The starting design is an antibody Fv that sits against 2,3-diketo-5-methylthiopentyl-1-phosphate enolase through its three heavy-chain CDR loops and the first light-chain loop. All structures and binding outcomes here are computed predictions, not laboratory measurements.

Target: MKVMNYIDVPPETIEEGARGVQIRWIITEEMGAKNFVMRHFEISPEGYTPLHSHDWEHEVFILNGNGIIVGDGAEKPFGQGDVIFVTGNELHQFKNSGDKTLSLLCLIPSKERCNL

Starting design: VH: EVQLVESGGGLVQPGGSLRLSCAASGFTVSNFSTNWVRQAPGKGLEWVGEIRSRINLGTTHYAESVKGRFTISRDDSKNSLYLQMNSLKTEDTAVYYCARLAVFQGKDDNPDSNKSPWGQGTTVTVSS VL: DIVMTQTPLSLSVTPGQPASISCKSSQSLTFGKKYVFLNWVLQKPGQSPQRLIYEASNRDSGVPDRFSGSGSGTDFTLKISRVEAEDVGVYYCMQGLKLYTFGQGTKLEIK

Predicted complex (target, then binder):
């Protein structure tokens, strides 16, 4: 088994369709995670993730901050401790609506499990 | 400078195979969705397929006209993507472009993120 | 399967005169009242295509302000207020909501 602090994973900037978003791929297929992957996101004030869709789901836990999810023809607010489920093929975007960094965990299926 | 450069076009017989390459420079290719678009002689633009960014698991999608015959892949270490074309038909004759189509863009600190580069194209001729 | 239909398919314009190109999609390209999945692309003679307009109405860097895009839902328009000789080429609309689809193209020629 492995125990590590997520801060030791170098962040990557999301370039396409995003503003102020850092991603850390903290538990991955290379570590032996065959079924799902855990990612950590930091979204700066005024920041947002890409507005996109894909055929896999997101399971999201809001660690800190406040935001709005755009999807399903609506916008819904969320805050610390909220959980968000995004179904496959649903257009979605996470926006930071607060004045401090929004942080969240996002679990997705592994590439192998996406049948792609 | 953000650039895409295609190579590997040529003459091939029907039923044959050919692999096209697209080398990216000035940006990390795995951070963006990249597309193949073709243009048959005297015709309009036709989308062929895409490979999505790493955040979208590098998934691929294809036009119905090429599904099952064409395969898109990416080699992150070479900052390049490829189009493997099998079971080629005469109607596959075209100039093939590699492009970032960028239909909806967010804005960030890197102005190159909103660019929509196209390569110069590489010609594939499928003829007996 | 989103079908993109352009009209006209060919346009012959006297320099200095306006031009207008219509693009109609088989499904709405507008999401959440403000996100529009439509671009305009120009291919000049002997050149690769290049994006002119993104999100229906935003000009790319270096595109002259005589080009303007408008529309929402299923109906979109590209206008050139004063056509110049350098504007010749084929104009395509393109949707990016469900994969990608180009219109048939509109060939602009100088009369």
């Amino acid at each position: 088994m492995k125990v590590m602090n997520y801060i030791d994973v170098p962040p990557e900037t999301i370039e396409e369709g995003a503003r102020g978003v850092q991603i850390r791929w903290i538990i991955t297929e290379e570590m032996g995670a065959k079924n799902f992957v855990m990612r950590h996101f930091e979204i700066s004030p005024e920041g947002y993730t890409p507005l996109h869709s894909h055929d896999w789901e997101h399971e999201v836990f809001i660690l800190n901050g406040n935001g709005i999810i755009v999807g399903d023809g609506a916008e819904k607010p969320f805050g610390q401790g909220d959980v968000i489920f995004v179904t496959g093929n649903e257009l979605h975007q996470f926006k930071n609506s607060g004045d401090k960094t929004l942080s969240l965990l996002c679990l997705i299926p592994s590439k192998e499990r996406c049948n792609l | 400078e953000v650039q895409l450069v295609e190579s590997g076009g040529g003459l091939v017989q029907p039923g044959g195979s050919l692999r096209l390459s697209c080398a990216a420079s000035g940006f990390t290719v795995s951070n963006f969705s990249t597309n193949w678009v073709r243009q048959a002689p005297g015709k309009g633009l036709e989308w062929v397929g895409e490979i999505r960014s790493r955040i979208n698991l590098g998934t691929t999608h294809y036009a119905e006209s090429v599904k099952g015959r064409f395969t898109i892949s990416r080699d992150d270490s070479k900052n390049s993507l490829y189009l493997q074309m099998n079971s080629l038909k005469t109607e596959d004759t075209a100039v093939y472009y590699c492009a970032r189509l960028a239909v909806f863009q967010g804005k960030d600190d890197n102005p190159d993120s909103n660019k929509s580069p196209w390569g110069q194209g590489t010609t594939v001729t499928v003829s007996s | 399967d989103i079908v993109m239909t352009q009209t006209p398919l060919s346009l012959s314009v006297t320099p200095g005169q306006p031009a207008s190109i219509s693009c109609k999609s088989s499904q709405s390209l507008t999401f959440g009242k403000k996100y529009v999945f439509l671009n305009w692309v120009l291919q000049k003679p002997g050149q690769s295509p290049q994006r002119l307009i993104y999100e229906a109405s935003n000009r790319d860097s270096g595109v002259p302000d005589r080009f303007s895009g408008s529309g929402s839902g299923t109906d979109f328009t590209l206008k050139i207020s004063r056509v110049e000789a350098e504007d010749v080429g084929v104009y395509y609309c393109m949707q990016g909501l469900k994969l990608y689809t180009f219109g048939q193209g509109t060939k602009l020629e100088i009369k």

Binder residues carry the prefix H: (heavy) or L: (light), while target residues have none. Numbering is sequential along each chain.

In CDR-H2, H:Ile55 and H:Leu57 lie against a hydrophobic surface that includes Ile14, Trp25, Phe41 and Trp56. CDR-H1 meets Glu15 and Glu16, and CDR-H3 reaches Tyr48 and Leu51. In CDR-L1, the rings of L:Phe31, L:Tyr35 and L:Phe37 gather around Leu51. Each mutant is compared with its parent, the best design at that point.

The first mutant changes H:lysine 107 to isoleucine and L:tyrosine 35 to valine. It is predicted to be neutral, and the parent stays. The hydrogen bond from H:107 to Tyr48 uses the binder's backbone and survives. L:Val35 still touches Leu51 but gives up the contact with Val70 and a hydrogen bond to Lys95.

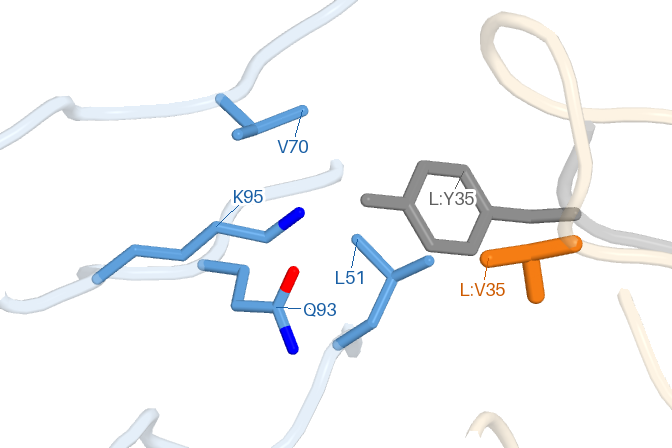
L:tyrosine 35 to valine beside Leu51, Val70 and Lys95, with the old side chain gray, the new one orange and target residues blue. Each close-up shows one of several predicted models, with close polar atoms joined by dashes; some don't hold up in repeat predictions, and the text doesn't count them.

Changing L:tyrosine 35 to leucine alone gives a mutant that ranks lower. Leucine keeps Leu51 but loses Val70 and Lys95. Valine loses the same partners, so these contacts do not explain the different outcomes, and the accompanying mutation may have masked a cost in the first mutant.

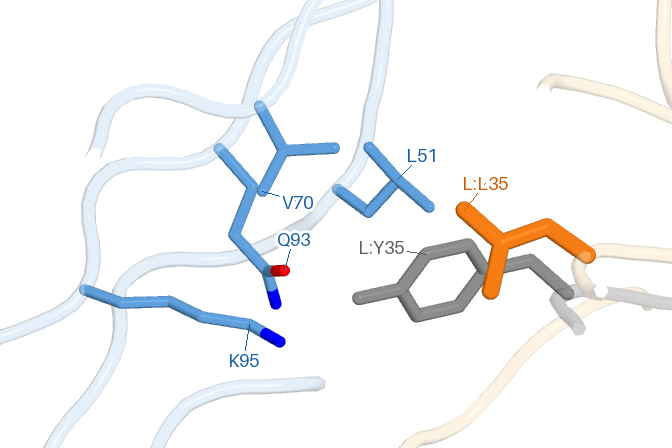
L:tyrosine 35 to leucine, with Leu51, Val70, Gln93 and Lys95.

Mutating L:glycine 32 to leucine has a strongly positive predicted effect, and this mutant becomes the parent. Glycine makes no lasting contact, whereas leucine rests on Gly73 and Ala74, and L:Tyr35 gains a hydrogen bond to Glu75. These small target residues probably leave an accessible surface that a nonpolar side chain can cover.

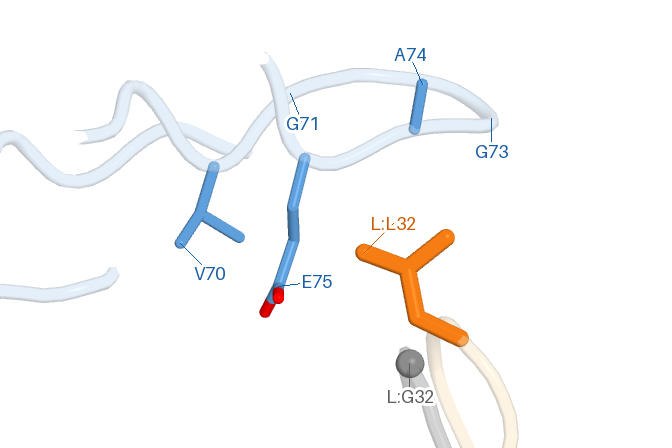
L:glycine 32 to leucine near Gly73, Ala74 and Glu75.

The next mutant combines H:phenylalanine 104 to methionine with L:lysine 34 to aspartate. It ranks about level with the parent and is set aside. H:104 trades Leu51 for Glu16, and L:34 loses both its salt bridge to Glu75 and its proximity to the like-charged Lys95, effects that may cancel. The links from L:Phe31 to Asp72 and L:Tyr35 to Glu75 also disappear.

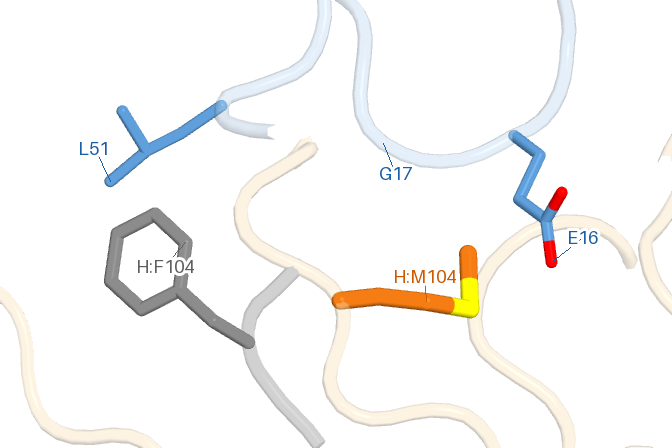
H:phenylalanine 104 to methionine, with Glu16, Gly17 and Leu51.

When L:tyrosine 35 to leucine is repeated in the parent carrying L:Leu32, it underperforms in silico by a wide margin. Only the Leu51 contact remains, without Val70 or the hydrogen bonds to Glu75 and Lys95. Leucine lacks tyrosine's reach and hydroxyl, which plausibly suit this border between nonpolar and charged surface.

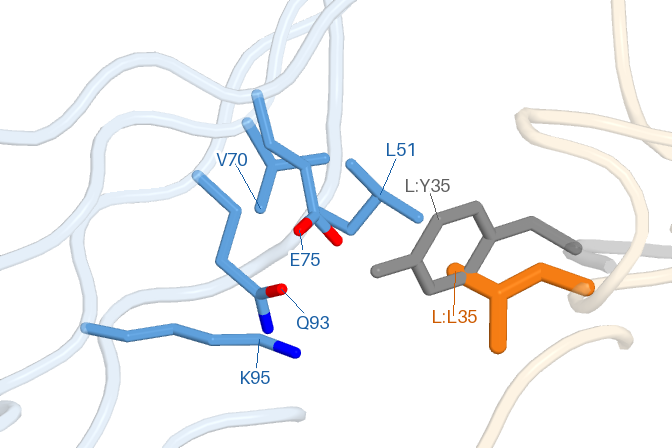
L:tyrosine 35 to leucine among Leu51, Val70, Glu75 and Lys95.

A charge reversal, L:lysine 34 to glutamate, is predicted to be neutral and is not kept. The salt bridge gives way to a like charge near Glu75. Also lost are the contacts of H:Leu57 with Cys114 and L:Phe31 with Asp72, and the hydrogen bond from L:Tyr35 to Glu75. Neither interaction with Glu75 therefore appears essential.

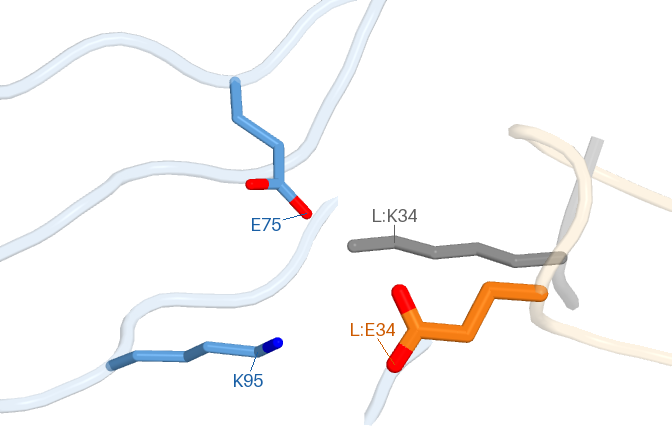
L:lysine 34 to glutamate, with Glu75 and Lys95.

Together, H:isoleucine 55 to leucine and H:asparagine 56 to threonine outperform the parent in silico, and both are carried forward. H:Leu55 exchanges Ile23 for Pro50 while retaining Ile14, Phe41 and its backbone hydrogen bond to Arg39. H:Thr56 stays against Trp56 but lacks asparagine's hydrogen bond to His52. A better nonpolar fit may outweigh that loss, although neither mutation is tested alone.

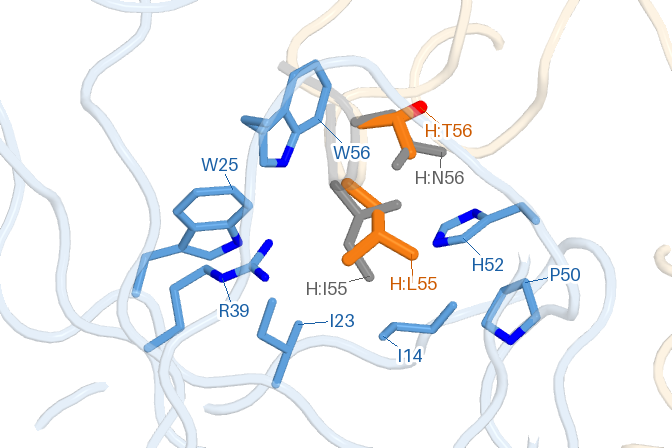
H:isoleucine 55 to leucine and H:asparagine 56 to threonine, with Ile14, Ile23, Pro50, His52 and Trp56.

The mutation H:arginine 52 to histidine is predicted to be deleterious. Arginine donates a hydrogen bond to the backbone of Ser53, which the shorter histidine only grazes. Nearby, H:Thr59 loses its packing against Trp56.

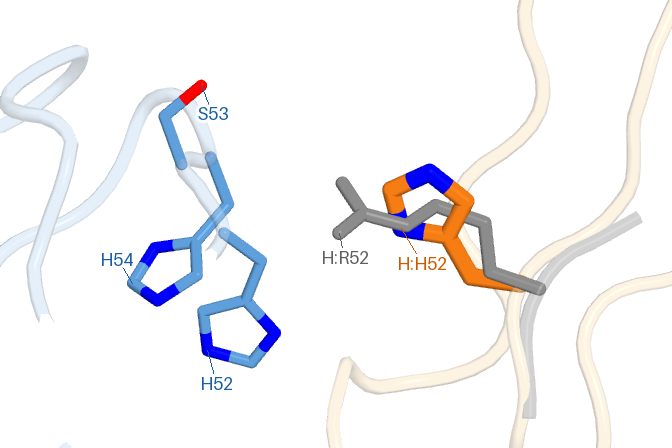
H:arginine 52 to histidine opposite the target's His52, Ser53 and His54.

Changing H:arginine 52 to methionine is also inferior by the score. Methionine scarcely meets Ser53, and H:Thr59 switches from packing against Trp56 to hydrogen bonding with it. The two replacements suggest that this position needs both length and a hydrogen bond donor, and the parent keeps its arginine.

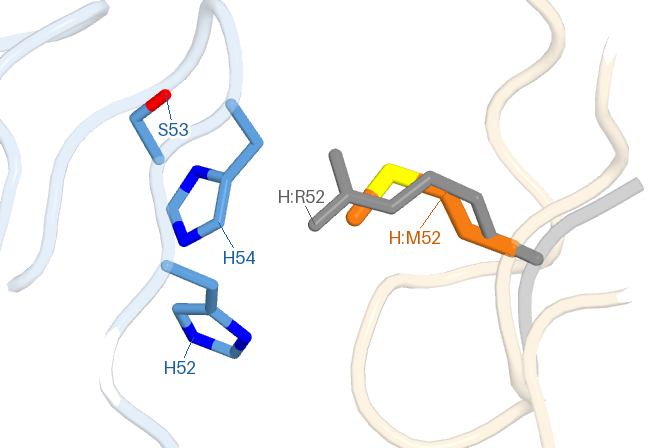
H:arginine 52 to methionine opposite the target's His52, Ser53 and His54.

A mutant pairing L:tyrosine 35 to histidine with L:phenylalanine 37 to leucine ranks far lower. In the parent, these rings together cover Leu51, Val70 and Leu91. The mutant cannot be placed reliably on the target, so its contacts are unknown, and disruption of the aromatic cluster is only a possible cause.

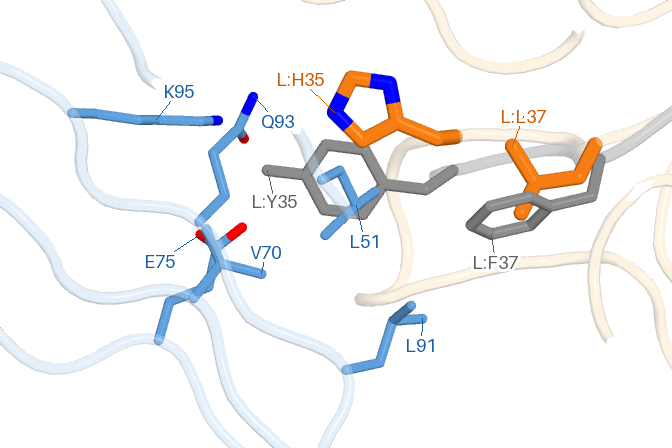
L:tyrosine 35 to histidine and L:phenylalanine 37 to leucine, overlaid on the parent's pose near Leu51, Val70 and Leu91.

With H:arginine 54 to lysine and H:aspartate 108 to proline, the design ranks higher and becomes the parent. Lysine preserves the salt bridge to Glu12 and the contact with Trp25, while proline, like aspartate, only brushes the target. The neighbors shift, however: H:Phe104 moves from Leu51 to Glu16 and Gly17, and H:Gln105 takes over at Leu51. Proline restricts the backbone and may favor this arrangement of CDR-H3, but the gain belongs to the pair.

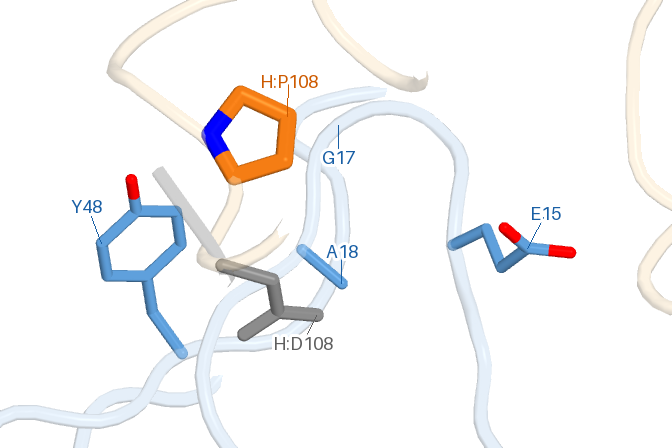
H:aspartate 108 to proline near Glu15, Gly17, Ala18 and Tyr48, with the earlier binder overlaid on the mutant's pose.

For H:serine 33 to asparagine, the predicted effect is negligible, and serine stays. The backbone hydrogen bond to Glu16 persists. Added packing against Glu16, and between L:Phe31 and Asp72, brings no evident benefit.

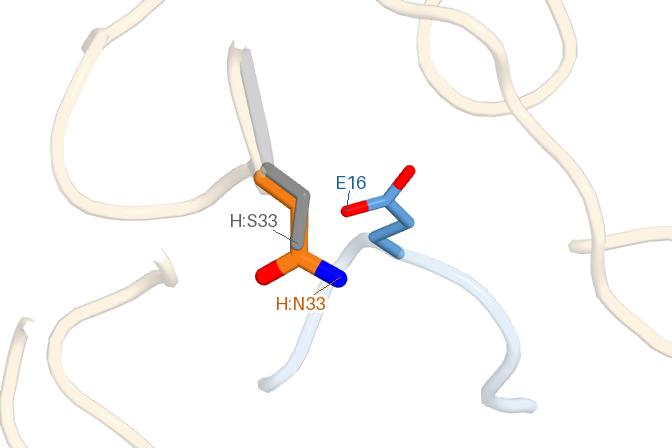
H:serine 33 to asparagine beside Glu16.

Combining H:phenylalanine 104 to asparagine with H:asparagine 114 to glutamine is predicted to be neutral, leaving the parent unchanged. H:Asn104 keeps Gly17 but not Glu16, and H:114 has no steady partner in either form. H:Leu57 gains Lys111, while H:Asp109 loses its salt bridge to Arg19 and H:Ser113 releases Glu15. These CDR-H3 contacts seem dispensable or replaceable.

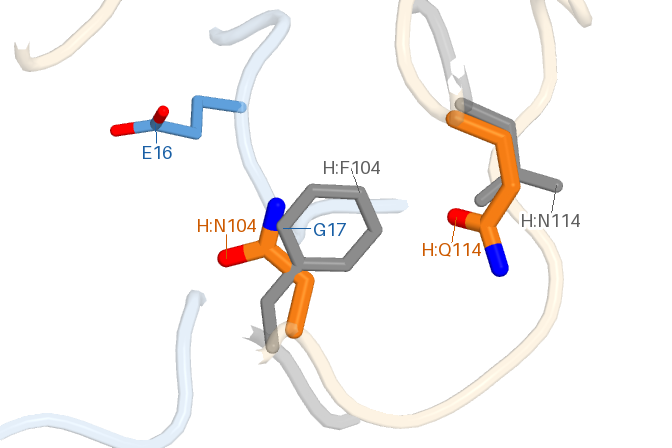
H:phenylalanine 104 to asparagine and H:asparagine 114 to glutamine, with Glu16 and Gly17.

On its own, L:phenylalanine 37 to leucine has a strongly negative predicted effect. The ring's contacts with Leu51 and Leu91 vanish, and leucine finds no lasting substitute. CDR-H3 also shifts, with H:Phe104 replacing H:Gln105 at Leu51 and the Arg19 salt bridge breaking. New contacts from L:Leu32 to Glu75 and L:Tyr35 to Gln93 do not compensate, suggesting that the ring anchors this patch.

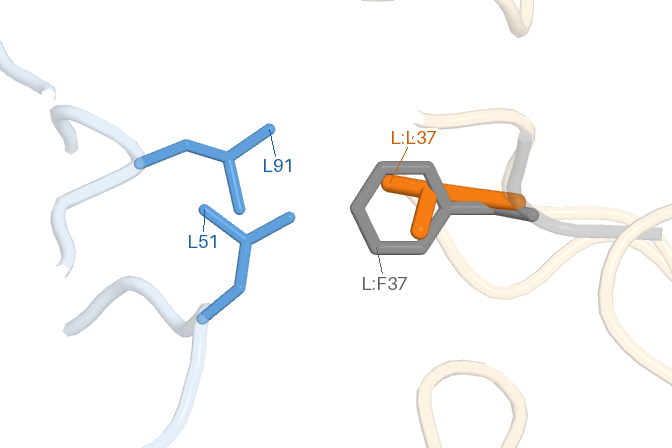
L:phenylalanine 37 to leucine, with Leu51 and Leu91.

The mutant carrying H:threonine 56 to leucine and H:serine 113 to asparagine ranks about the same as the parent and is not adopted. H:Leu56 touches His52 as well as Trp56, while H:Asn113 stays against Glu15 without serine's hydrogen bond. The changes may offset each other, or each may matter little.

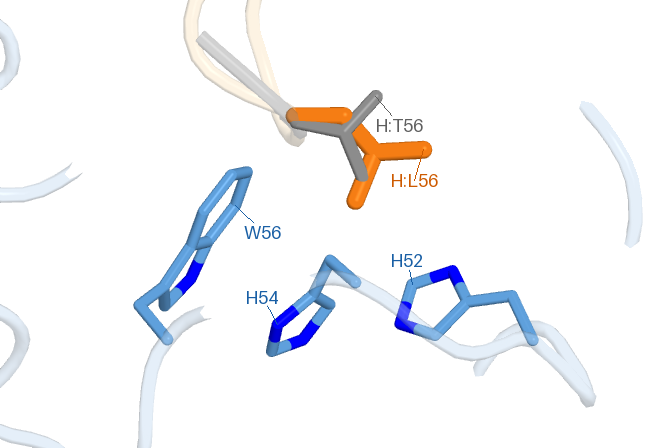
H:threonine 56 to leucine near His52, His54 and Trp56.

Changing H:phenylalanine 32 to serine and H:proline 108 to tryptophan gives a mutant that is far inferior by the score. Phenylalanine lies against Glu15 and Glu16, whereas serine hardly reaches Glu16. Tryptophan settles on Gly17 and Tyr48, but H:Phe104 loses Glu16 and Gly17, and H:Gln105 loses Leu51. The missing ring, the disturbed loop or both could be responsible.

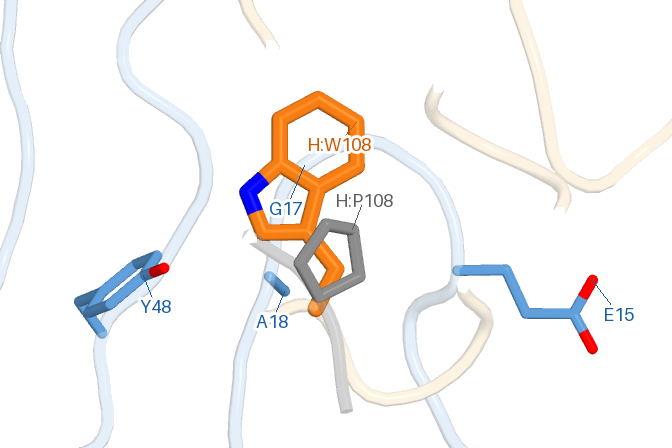
H:proline 108 to tryptophan, with Glu15, Gly17, Ala18 and Tyr48.

The best design overall carries L:glycine 32 to leucine, H:arginine 54 to lysine, H:isoleucine 55 to leucine, H:asparagine 56 to threonine and H:aspartate 108 to proline. It ranks far higher than the start, and its interface is predicted with confidence.

Final design: VH: EVQLVESGGGLVQPGGSLRLSCAASGFTVSNFSTNWVRQAPGKGLEWVGEIRSKLTLGTTHYAESVKGRFTISRDDSKNSLYLQMNSLKTEDTAVYYCARLAVFQGKPDNPDSNKSPWGQGTTVTVSS VL: DIVMTQTPLSLSVTPGQPASISCKSSQSLTFLKKYVFLNWVLQKPGQSPQRLIYEASNRDSGVPDRFSGSGSGTDFTLKISRVEAEDVGVYYCMQGLKLYTFGQGTKLEIK

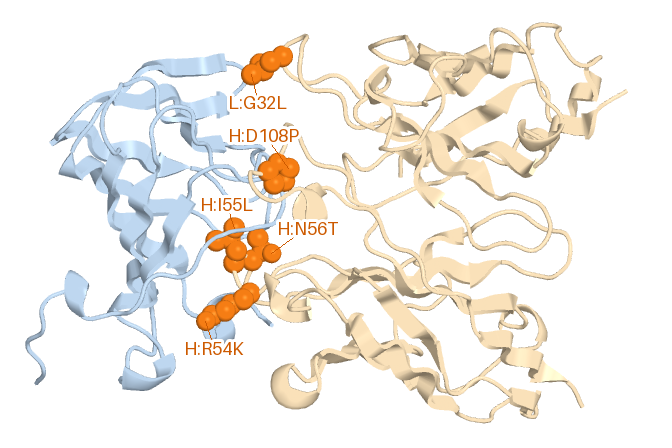
The final complex, with the target pale blue, the binder pale orange and side chains that differ from the start as orange spheres.

Against this target, the predictions favor covering two hydrophobic patches. Around Leu51, Val70 and Leu91, they favor aromatic rings at L:Phe37 and L:Tyr35, extended by a leucine at L:32 over Gly73 and Ala74. Around Ile14, Phe41 and Trp56, they favor H:Leu55 paired with H:Thr56. They also prefer a long hydrogen bond donor, H:Arg52, at the Ser53 backbone, and H:Lys54 together with H:Pro108. Positions L:34, H:33 and H:104 appear more tolerant. The changes to avoid are leucine at L:35 or L:37, histidine or methionine at H:52, and serine at H:32 combined with tryptophan at H:108.